A minibinder for a Fictibacillus DUF3846 protein, one mutant at a time

The target is a DUF3846 domain-containing protein from Fictibacillus, and the sequence used here may be a single domain of it.

Target sequence: MSELHVVMVMPEKKRPYITDIPNSTREFEQLVGGPVDILNFHQQYRLVCNIDEGYDLTYNKKKPSSTFFIVKYQGQFESLSEAEAEEVSHVLKLKLKKWK

Starting minibinder, 79 residues: SGADRANRVVEAMDETERELARRLPDEEALRVLREIVDETLGAAERARFSEKELAELRMNFGIALRRLAYRIAKKRAAQ

Backbone model:
Amino acid sequence: MSELHVVMVMPEKKRPYITDIPNSTREFEQLVGGPVDILNFHQQYRLVCNIDEGYDLTYNKKKPSSTFFIVKYQGQFESLSEAEAEEVSHVLKLKLKKWK
Amino acid sequence: SGADRANRVVEAMDETERELARRLPDEEALRVLREIVDETLGAAERARFSEKELAELRMNFGIALRRLAYRIAKKRAAQ
């Protein structure tokens, strides 16, 4: 089973955390609670969330209120390295302060 | 590098999507976005973007089009 090393944000967790998830569309949909959206985050990093949260963030810069995660995308989804996960966590902390 | 230029194109398309959604009725915005996506992919092919870069553009542009189409569908369902 192919898995991805990602930075996960869940509403019931105080802080973003690093975890492994299956690399499949079905699992992404189960995690985010519906059809997925993929947004630019930073460089080759992408934010995966449900499509309602995606358009709210895109059009209104509204912070997602449900589960989302940050993953690497370079023609396909790829795991974050440890250094990349640290970079993503840092950028995410800054963005969370700016989103409404 | 290749990743950098593809990222810049994706970022520009995100801004274009938001601008069109702000300026135009949603159905027209979707039609215009499709045209811009087609033109942008053609230009990237002519500029010899790698298959990895083109796959990244196609994925991101497809998601943007789906997001705008979803917005249209959601508004119609609310009527």
């Amino acid at each position: 089973m192919s898995e991805l090393h990602v930075v996960m944000v869940m509403p019931e967790k105080k802080r973003p955390y690093i975890t492994d998830i299956p690399n499949s569309t079905r699992e992404f949909e189960q995690l985010v609670g519906g059809p997925v959206d993929i947004l630019n985050f930073h460089q080759q990093y992408r934010l995966v969330c449900n499509i309602d949260e995606g358009y709210d963030l895109t059009y209104n810069k509204k912070k997602p209120s449900s589960t989302f995660f940050i993953v690497k995308y370079q023609g396909q989804f790829e795991s974050l390295s440890e250094a990349e996960a640290e970079e993503v966590s840092h950028v995410l902390k800054l963005k969370l302060k700016k989103w409404k | 590098s290749g990743a950098d230029r593809a990222n810049r194109v994706v970022e520009a398309m995100d801004e274009t999507e938001r601008e069109l959604a702000r300026r135009l009725p949603d159905e027209e915005a979707l039609r215009v976005l499709r045209e811009i996506v087609d033109e942008t992919l053609g230009a990237a092919e002519r500029a010899r973007f790698s298959e990895k870069e083109l796959a990244e553009l196609r994925m991101n542009f497809g998601i943007a089009l789906r997001r705008l189409a979803y917005r249209i569908a959601k508004k119609r369902a609310a009527q």

The site on the target has three parts. Its strands supply Val36 through Asn40, along with Arg46. A helical region presents Ile51, Asp52, Thr58 and two aromatic rings, Tyr55 and Tyr59. Loops add Gln43, Gln44 and a stretch from Tyr73 to Glu78. The starting binder meets this surface with its first and third helices.

The structures and binding effects described here are all computational estimates, and it would take experiments to confirm them. Every substitution is in the binder, and each mutant is built on and compared with the reference, meaning the best design so far.

Mutant 1. Tyr70Leu + Lys74Val scores far below the starting design. In the binder's third helix, Tyr70 rests against target Ile51 and Asp52 and hydrogen-bonds to the latter, while Lys74 forms a salt bridge with the same aspartate and touches target Tyr55. Leucine and valine can make neither polar interaction, and the mutant cannot be reliably placed on the target. Leaving Asp52 without partners is a plausible cause, though the two substitutions cannot be judged separately.

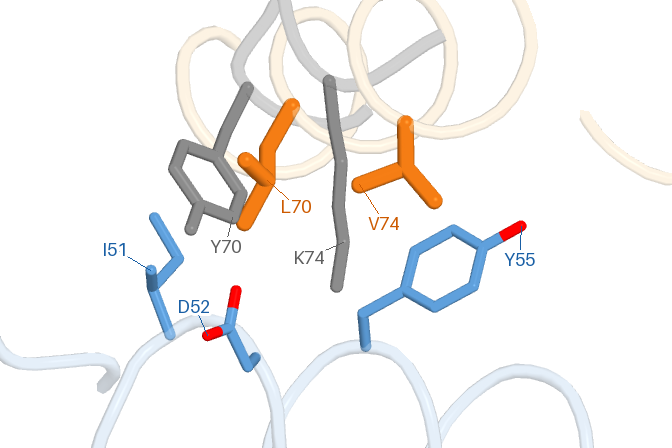
Tyr70Leu + Lys74Val near target Ile51, Asp52 and Tyr55, with old side chains in gray, new ones in orange and target residues in blue. Only one of the repeated predictions is pictured each time, with dashes for its possible hydrogen bonds; the text follows the consensus of the predictions, so the two can differ.

Mutant 2. With Asp14Tyr, computed binding goes down sharply. The aspartate, in the first helix, lies against target Asn40 and hydrogen-bonds to it. With tyrosine there is no trustworthy model of the complex, so this mutant alone cannot tell us whether the lost bond or the added bulk is the trouble.

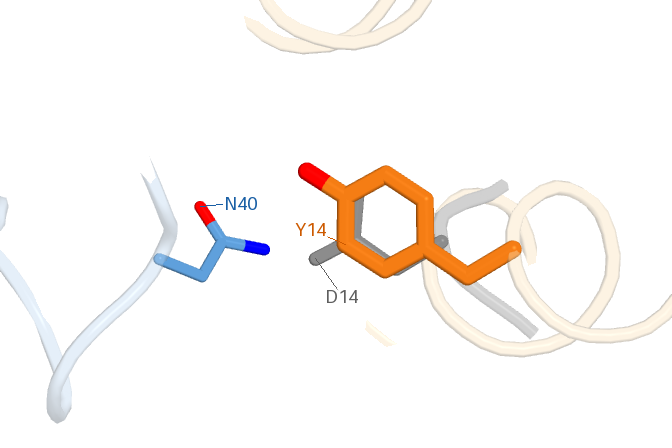
Asp14Tyr beside target Asn40.

Mutant 3. Glu56His + Arg66Tyr is computed to be strongly unfavorable. In the third helix, Glu56 pairs with the charge of target Arg46 and leans on Tyr73, while binder Arg66 hydrogen-bonds to the backbone of target Val36 and touches Ile51. Two flexible, charged side chains become rings, and no convincing bound arrangement emerges. Either substitution, or both, could be responsible.

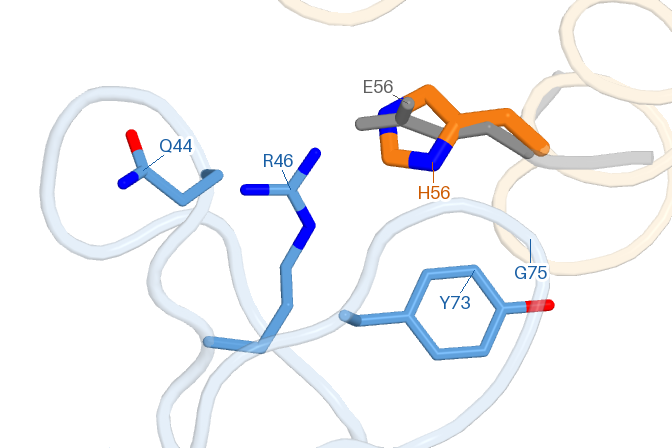
Glu56His among target Gln44, Arg46, Tyr73 and Gly75.

Mutant 4. Computed binding goes up substantially with Ala21Val. The first-helix alanine touches only target Tyr59, whereas valine reaches both Tyr55 and Tyr59. Its two extra methyl groups probably fill space beside the rings and bury more nonpolar surface. Binder Asp26 also gains a hydrogen bond to target Tyr55, and binder Arg18 one to the backbone of Thr58, although a few contacts elsewhere lapse. This mutant becomes the reference.

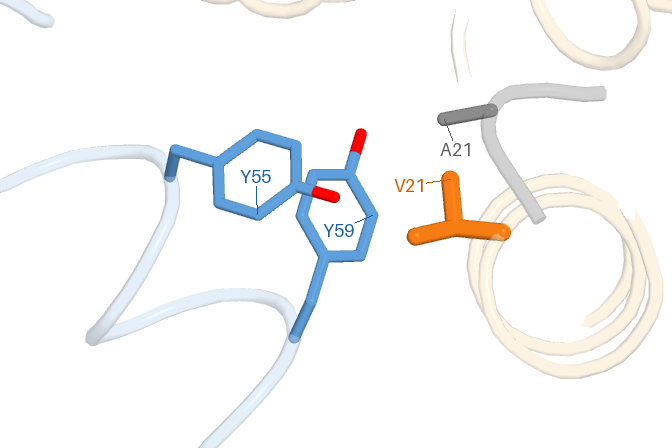
Ala21Val next to target Tyr55 and Tyr59.

Mutant 5. Asn60Arg scores far below the new reference. The third-helix asparagine hydrogen-bonds to target Arg46, and its replacement puts a second positive charge close to that residue. The new arginine bonds to target Asn40 instead, while binder Asp14 loses its contact there. Charge repulsion is the likeliest explanation, perhaps compounded by the longer side chain disturbing its neighbors.

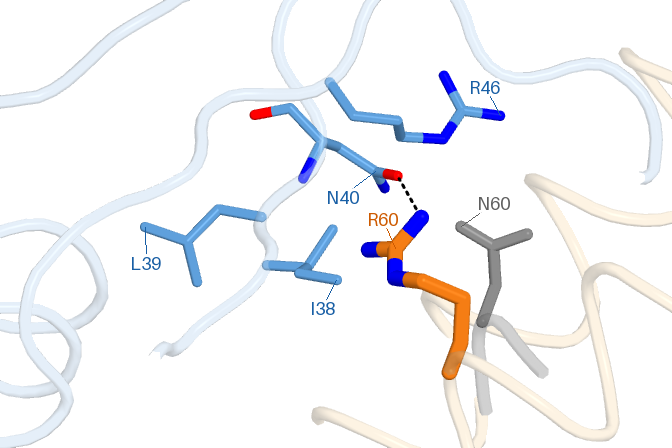
Asn60Arg with target Ile38, Leu39, Asn40 and Arg46.

Mutant 6. Leu68Trp sends computed binding steeply down. In the reference, this third-helix leucine sits against both target Tyr55 and Tyr59. Tryptophan keeps only Tyr59, adding a hydrogen bond to it, and binder Asp26 loses its hold on Tyr55. The large indole seems to upset the fit around the two tyrosines by more than one hydrogen bond can repay.

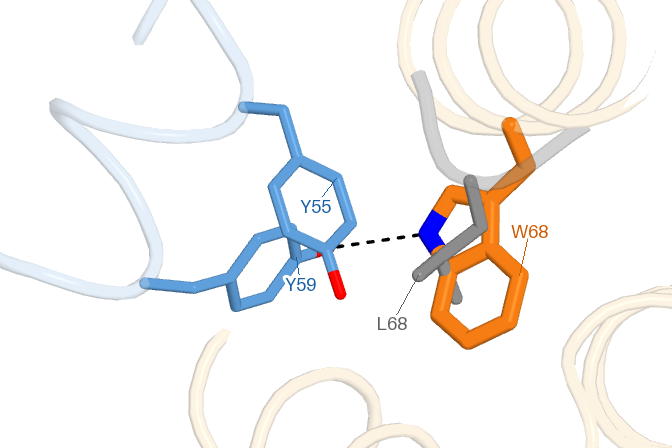
Leu68Trp beside target Tyr55 and Tyr59.

Mutant 7. Asn7Tyr + Asp14Ala, both in the first helix, is computed to be highly unfavorable. Tyrosine keeps the asparagine's contact with target Gln43 and adds a hydrogen bond to its backbone, while alanine only grazes target Asn40, the aspartate's former partner. Binder Asn60 also loses its bond to target Arg46. That indirect loss may matter, but the effect cannot be assigned to one substitution.

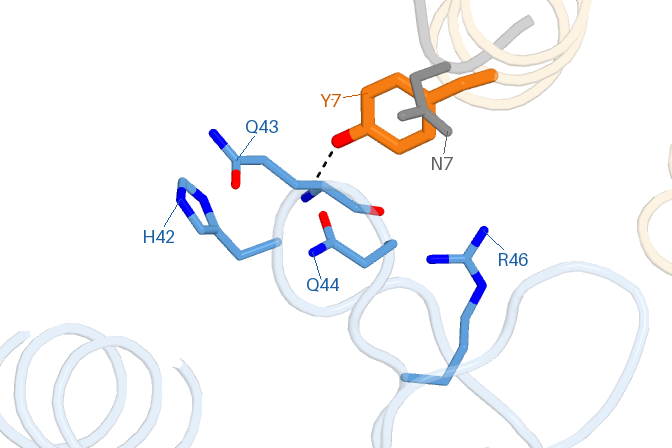
Asn7Tyr near target His42, Gln43, Gln44 and Arg46.

Mutant 8. For Val10Tyr, computed binding goes down by a wide margin. The first-helix valine hardly reaches target Asn40, and tyrosine makes fuller contact. However, binder Asp14 no longer nestles against Asn40, and binder Val21 and Asp26 lose their packing with target Tyr55. The ring may be too large for this spot, nudging the binder out of position.

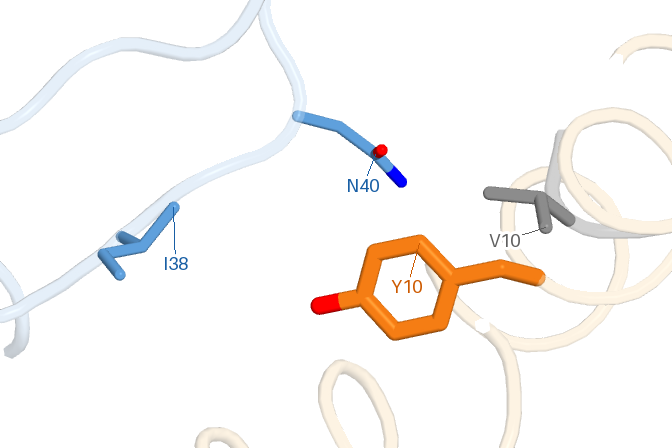
Val10Tyr alongside target Ile38 and Asn40.

Mutant 9. Glu56Asp scores about level with the reference and is not kept. Shorter by one methylene, aspartate still touches target Tyr73 and still hydrogen-bonds to the backbone of Gly75, but gives up the salt bridge to Arg46. Packing elsewhere shows both gains and losses. The result suggests that this salt bridge contributes little on balance.

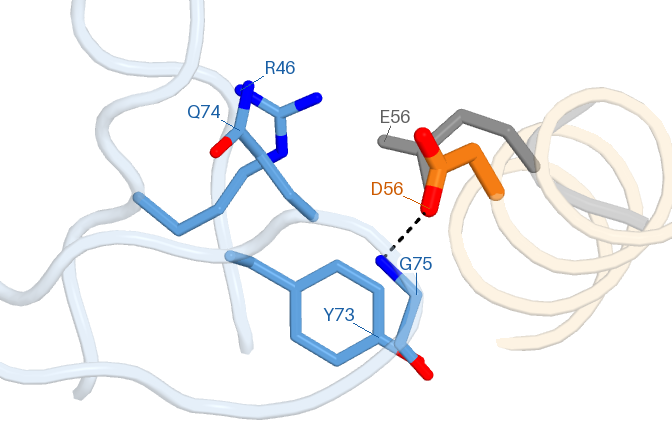
Glu56Asp with target Arg46, Tyr73, Gln74 and Gly75.

Mutant 10. Glu56Thr is computed to be strongly favorable. Like aspartate, threonine retains the contacts with target Tyr73 and Gly75 and forgoes the salt bridge. Binder Val10 and Met59 settle against target Asn40 and Ile38, respectively, but they do that with aspartate too. What threonine adds is a contact between binder Ala55 and target Gly75, so an uncharged side chain may let the helix sit more comfortably against this loop. The reference now carries Ala21Val + Glu56Thr.

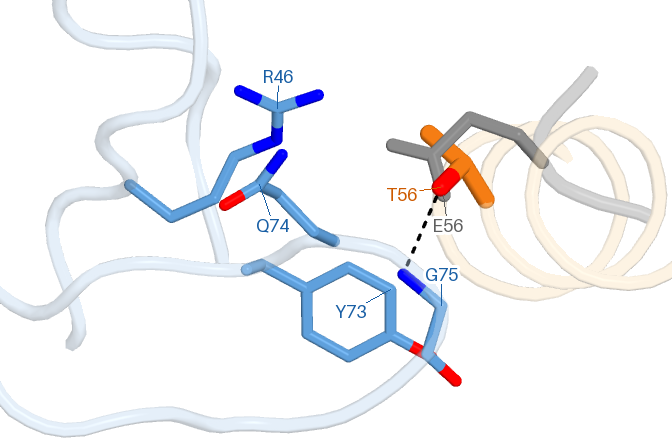
Glu56Thr with target Arg46, Tyr73, Gln74 and Gly75.

Mutant 11. Lys52Arg + Ile63Ser, both in the third helix, scores above the reference. Where lysine simply rests on target Gln74, arginine hydrogen-bonds to that residue's backbone and forms a salt bridge with Glu78. Serine maintains the isoleucine's contact with target Ile38, and binder Val21 and Asp26 regain the packing on Tyr55 that lapses with Glu56Thr. Arginine's new polar interactions are an appealing explanation, but neither substitution is tested alone. Both are carried forward.

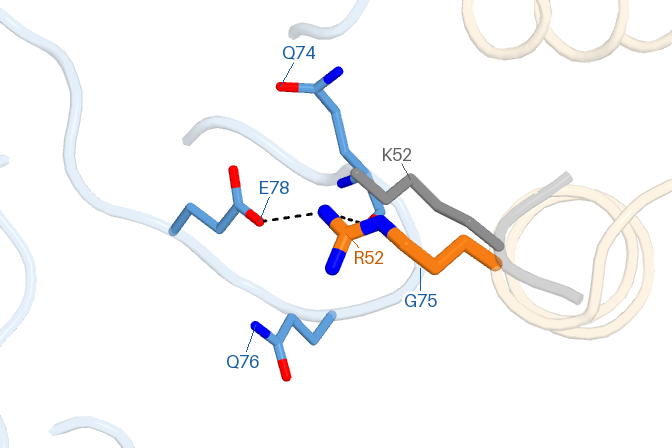
Lys52Arg near target Gln74, Gly75, Gln76 and Glu78.

Mutant 12. Computed binding goes down with Arg67Met. This third-helix arginine spans the target's strand and helical regions, forming a salt bridge with Asp37, hydrogen-bonding to Thr58 and the Ile38 backbone, and lying against Leu39, Gly54, Tyr55 and Tyr59. Methionine preserves the packing on the helical side but none of the polar bonds. The position appears to need the charged guanidinium tip as well as a long chain.

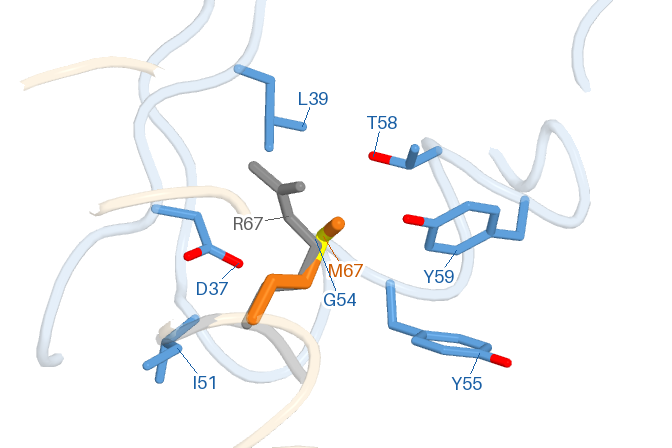
Arg67Met among target Asp37, Leu39, Gly54, Tyr55, Thr58 and Tyr59.

Mutant 13. Glu17Lys leaves computed binding essentially unchanged. The first-helix glutamate both touches and hydrogen-bonds to target Tyr59, and lysine keeps only the touch. Since even a charge reversal is tolerated, neither the negative charge nor that bond seems important. The reference keeps its glutamate.

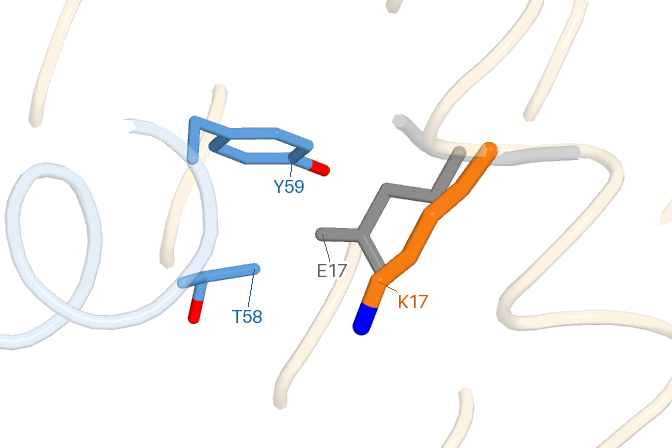
Glu17Lys beside target Thr58 and Tyr59.

Mutant 14. Val10Tyr + Ser63Arg is computed to be unfavorable. Tyrosine contacts target Asn40, as valine does, and arginine stays on target Ile38 while adding a hydrogen bond to the Val36 backbone. Meanwhile binder Asp14 loses its bond to Asn40, and binder Val21 and Asp26 stop packing against target Tyr55. The resemblance to Val10Tyr alone points toward the tyrosine, leaving the arginine's own effect unknown.

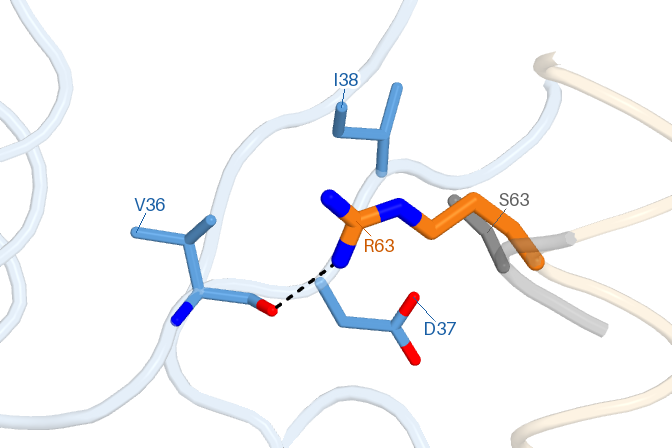
Ser63Arg next to target Val36, Asp37 and Ile38.

Mutant 15. Leu68Met scores about the same as the reference, so leucine stays. Methionine only brushes target Tyr59, where leucine contacts both tyrosines, and binder Val21 and Asp26 lose touch with Tyr55. The contacts do not explain why this costs so little. Given the similar losses with tryptophan, rigid bulk looks like the more probable fault in that earlier mutant.

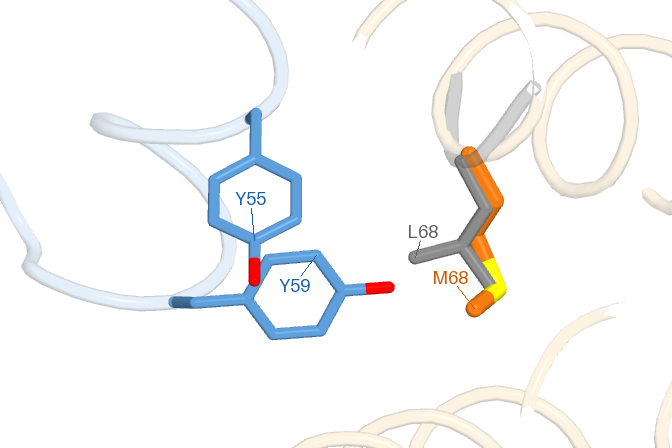
Leu68Met beside target Tyr55 and Tyr59.

Mutant 16. Glu17Gly + Thr56Leu is computed to be roughly neutral and is not retained. Glycine gives up nearly all of the glutamate's contact with target Tyr59. Leucine remains against target Tyr73 but lacks threonine's hydrogen bond to the Gly75 backbone. Unless the two effects cancel, that bond is dispensable, which fits the idea that threonine's advantage comes largely from being uncharged.

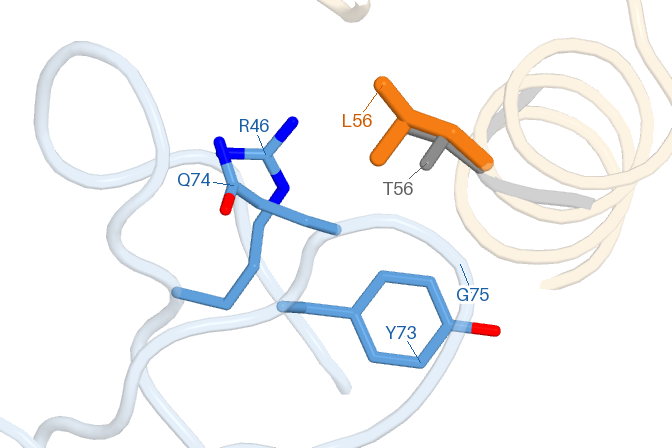
Thr56Leu with target Arg46, Tyr73, Gln74 and Gly75.

Mutant 17. With Asn7Leu, computed binding holds steady. Asparagine touches target Gln43 and hydrogen-bonds to Arg46, whereas leucine lies against both Gln43 and Gln44. The extra packing from a similarly sized side chain may offset the lost bond. The reference is unchanged.

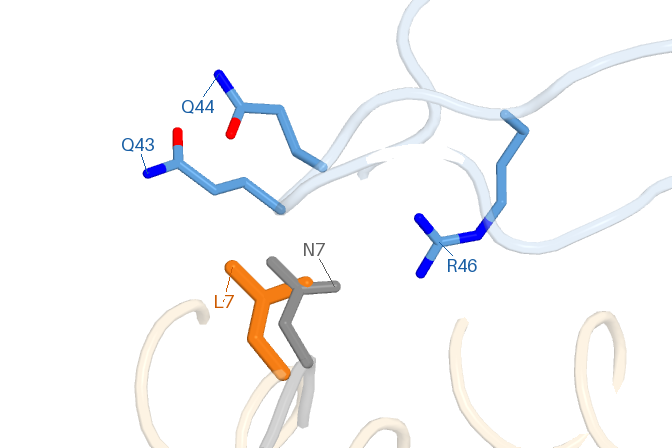
Asn7Leu near target Gln43, Gln44 and Arg46.

Mutant 18. Asp14Leu + Arg71Val scores on a par with the reference, and neither substitution is kept. Leucine loses the aspartate's hydrogen bond to target Asn40 and makes only glancing contact with Asn40 and Thr58. In the third helix, valine rests on target Tyr55 as arginine does, suggesting that nonpolar contact is enough there.

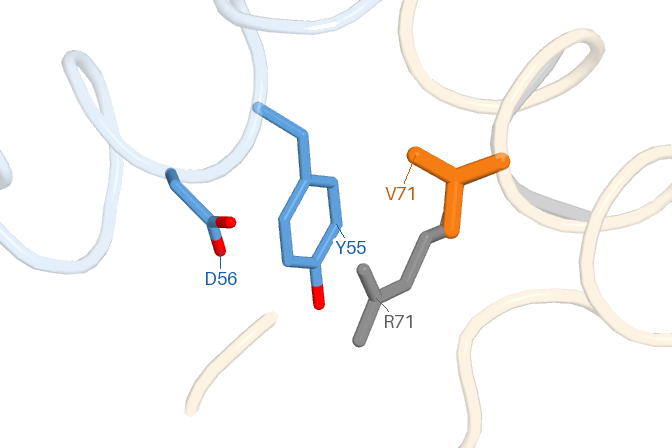
Arg71Val beside target Tyr55 and Asp56.

Mutant 19. Asp14Gly makes no appreciable difference to computed binding, and the aspartate stays. Glycine has no lasting contact with the target, so the hydrogen bond to Asn40 is evidently optional in this reference. The earlier drop with Asp14Tyr is therefore more likely a matter of bulk, although it occurs in a different background. The salt bridge between binder Lys74 and target Asp52 also disappears here without an obvious penalty.

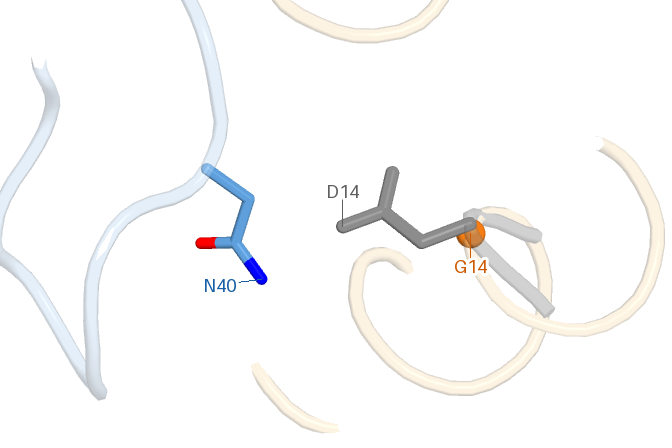
Asp14Gly beside target Asn40.

The best design in the series is mutant 11, which differs from the start by Ala21Val + Lys52Arg + Glu56Thr + Ile63Ser. Its computed binding is far above that of the starting design, and its interface is predicted with confidence.

Final sequence: SGADRANRVVEAMDETERELVRRLPDEEALRVLREIVDETLGAAERARFSERELATLRMNFGSALRRLAYRIAKKRAAQ

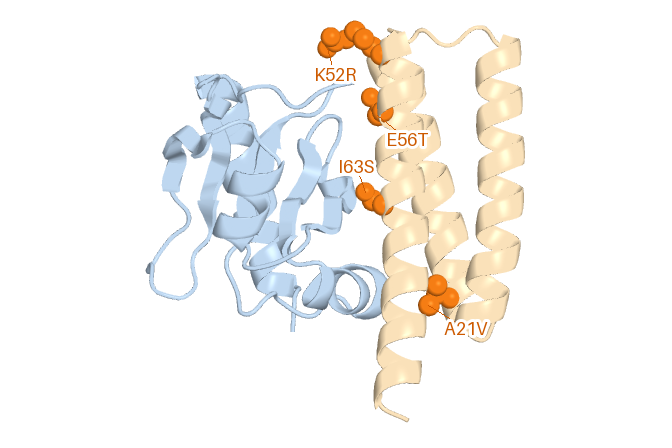
The whole final complex, with the target in pale blue, the binder in pale orange and the side chains that differ from the start as orange spheres.

So what does this target want from a binder? Around its Tyr55 and Tyr59, the predictions favor moderately sized nonpolar side chains: valine over alanine at binder position 21, and leucine or methionine at 68. They favor arginine at binder position 67, where it can lie along those rings and also reach target Asp37. Binder Tyr70 and Lys74, facing target Asp52, are worth preserving, though the substitution evidence covers them only as a pair.

Along the target loop from Tyr73 to Glu78, the predictions favor an uncharged residue at binder position 56, with threonine the best supported and leucine apparently acceptable. Arginine at binder position 52, within reach of Glu78, is favored in combination with serine at 63. Beside target Arg46, a neutral hydrogen-bonding residue such as binder Asn60 is preferred to another positive charge.

Binder positions 7, 14, 17 and 71 look more forgiving, each accepting at least one quite different side chain. What the predictions discourage most consistently is new aromatic bulk: tyrosine at binder position 10 or 14 and tryptophan at 68 each lower computed binding sharply, even where the ring makes a new contact of its own.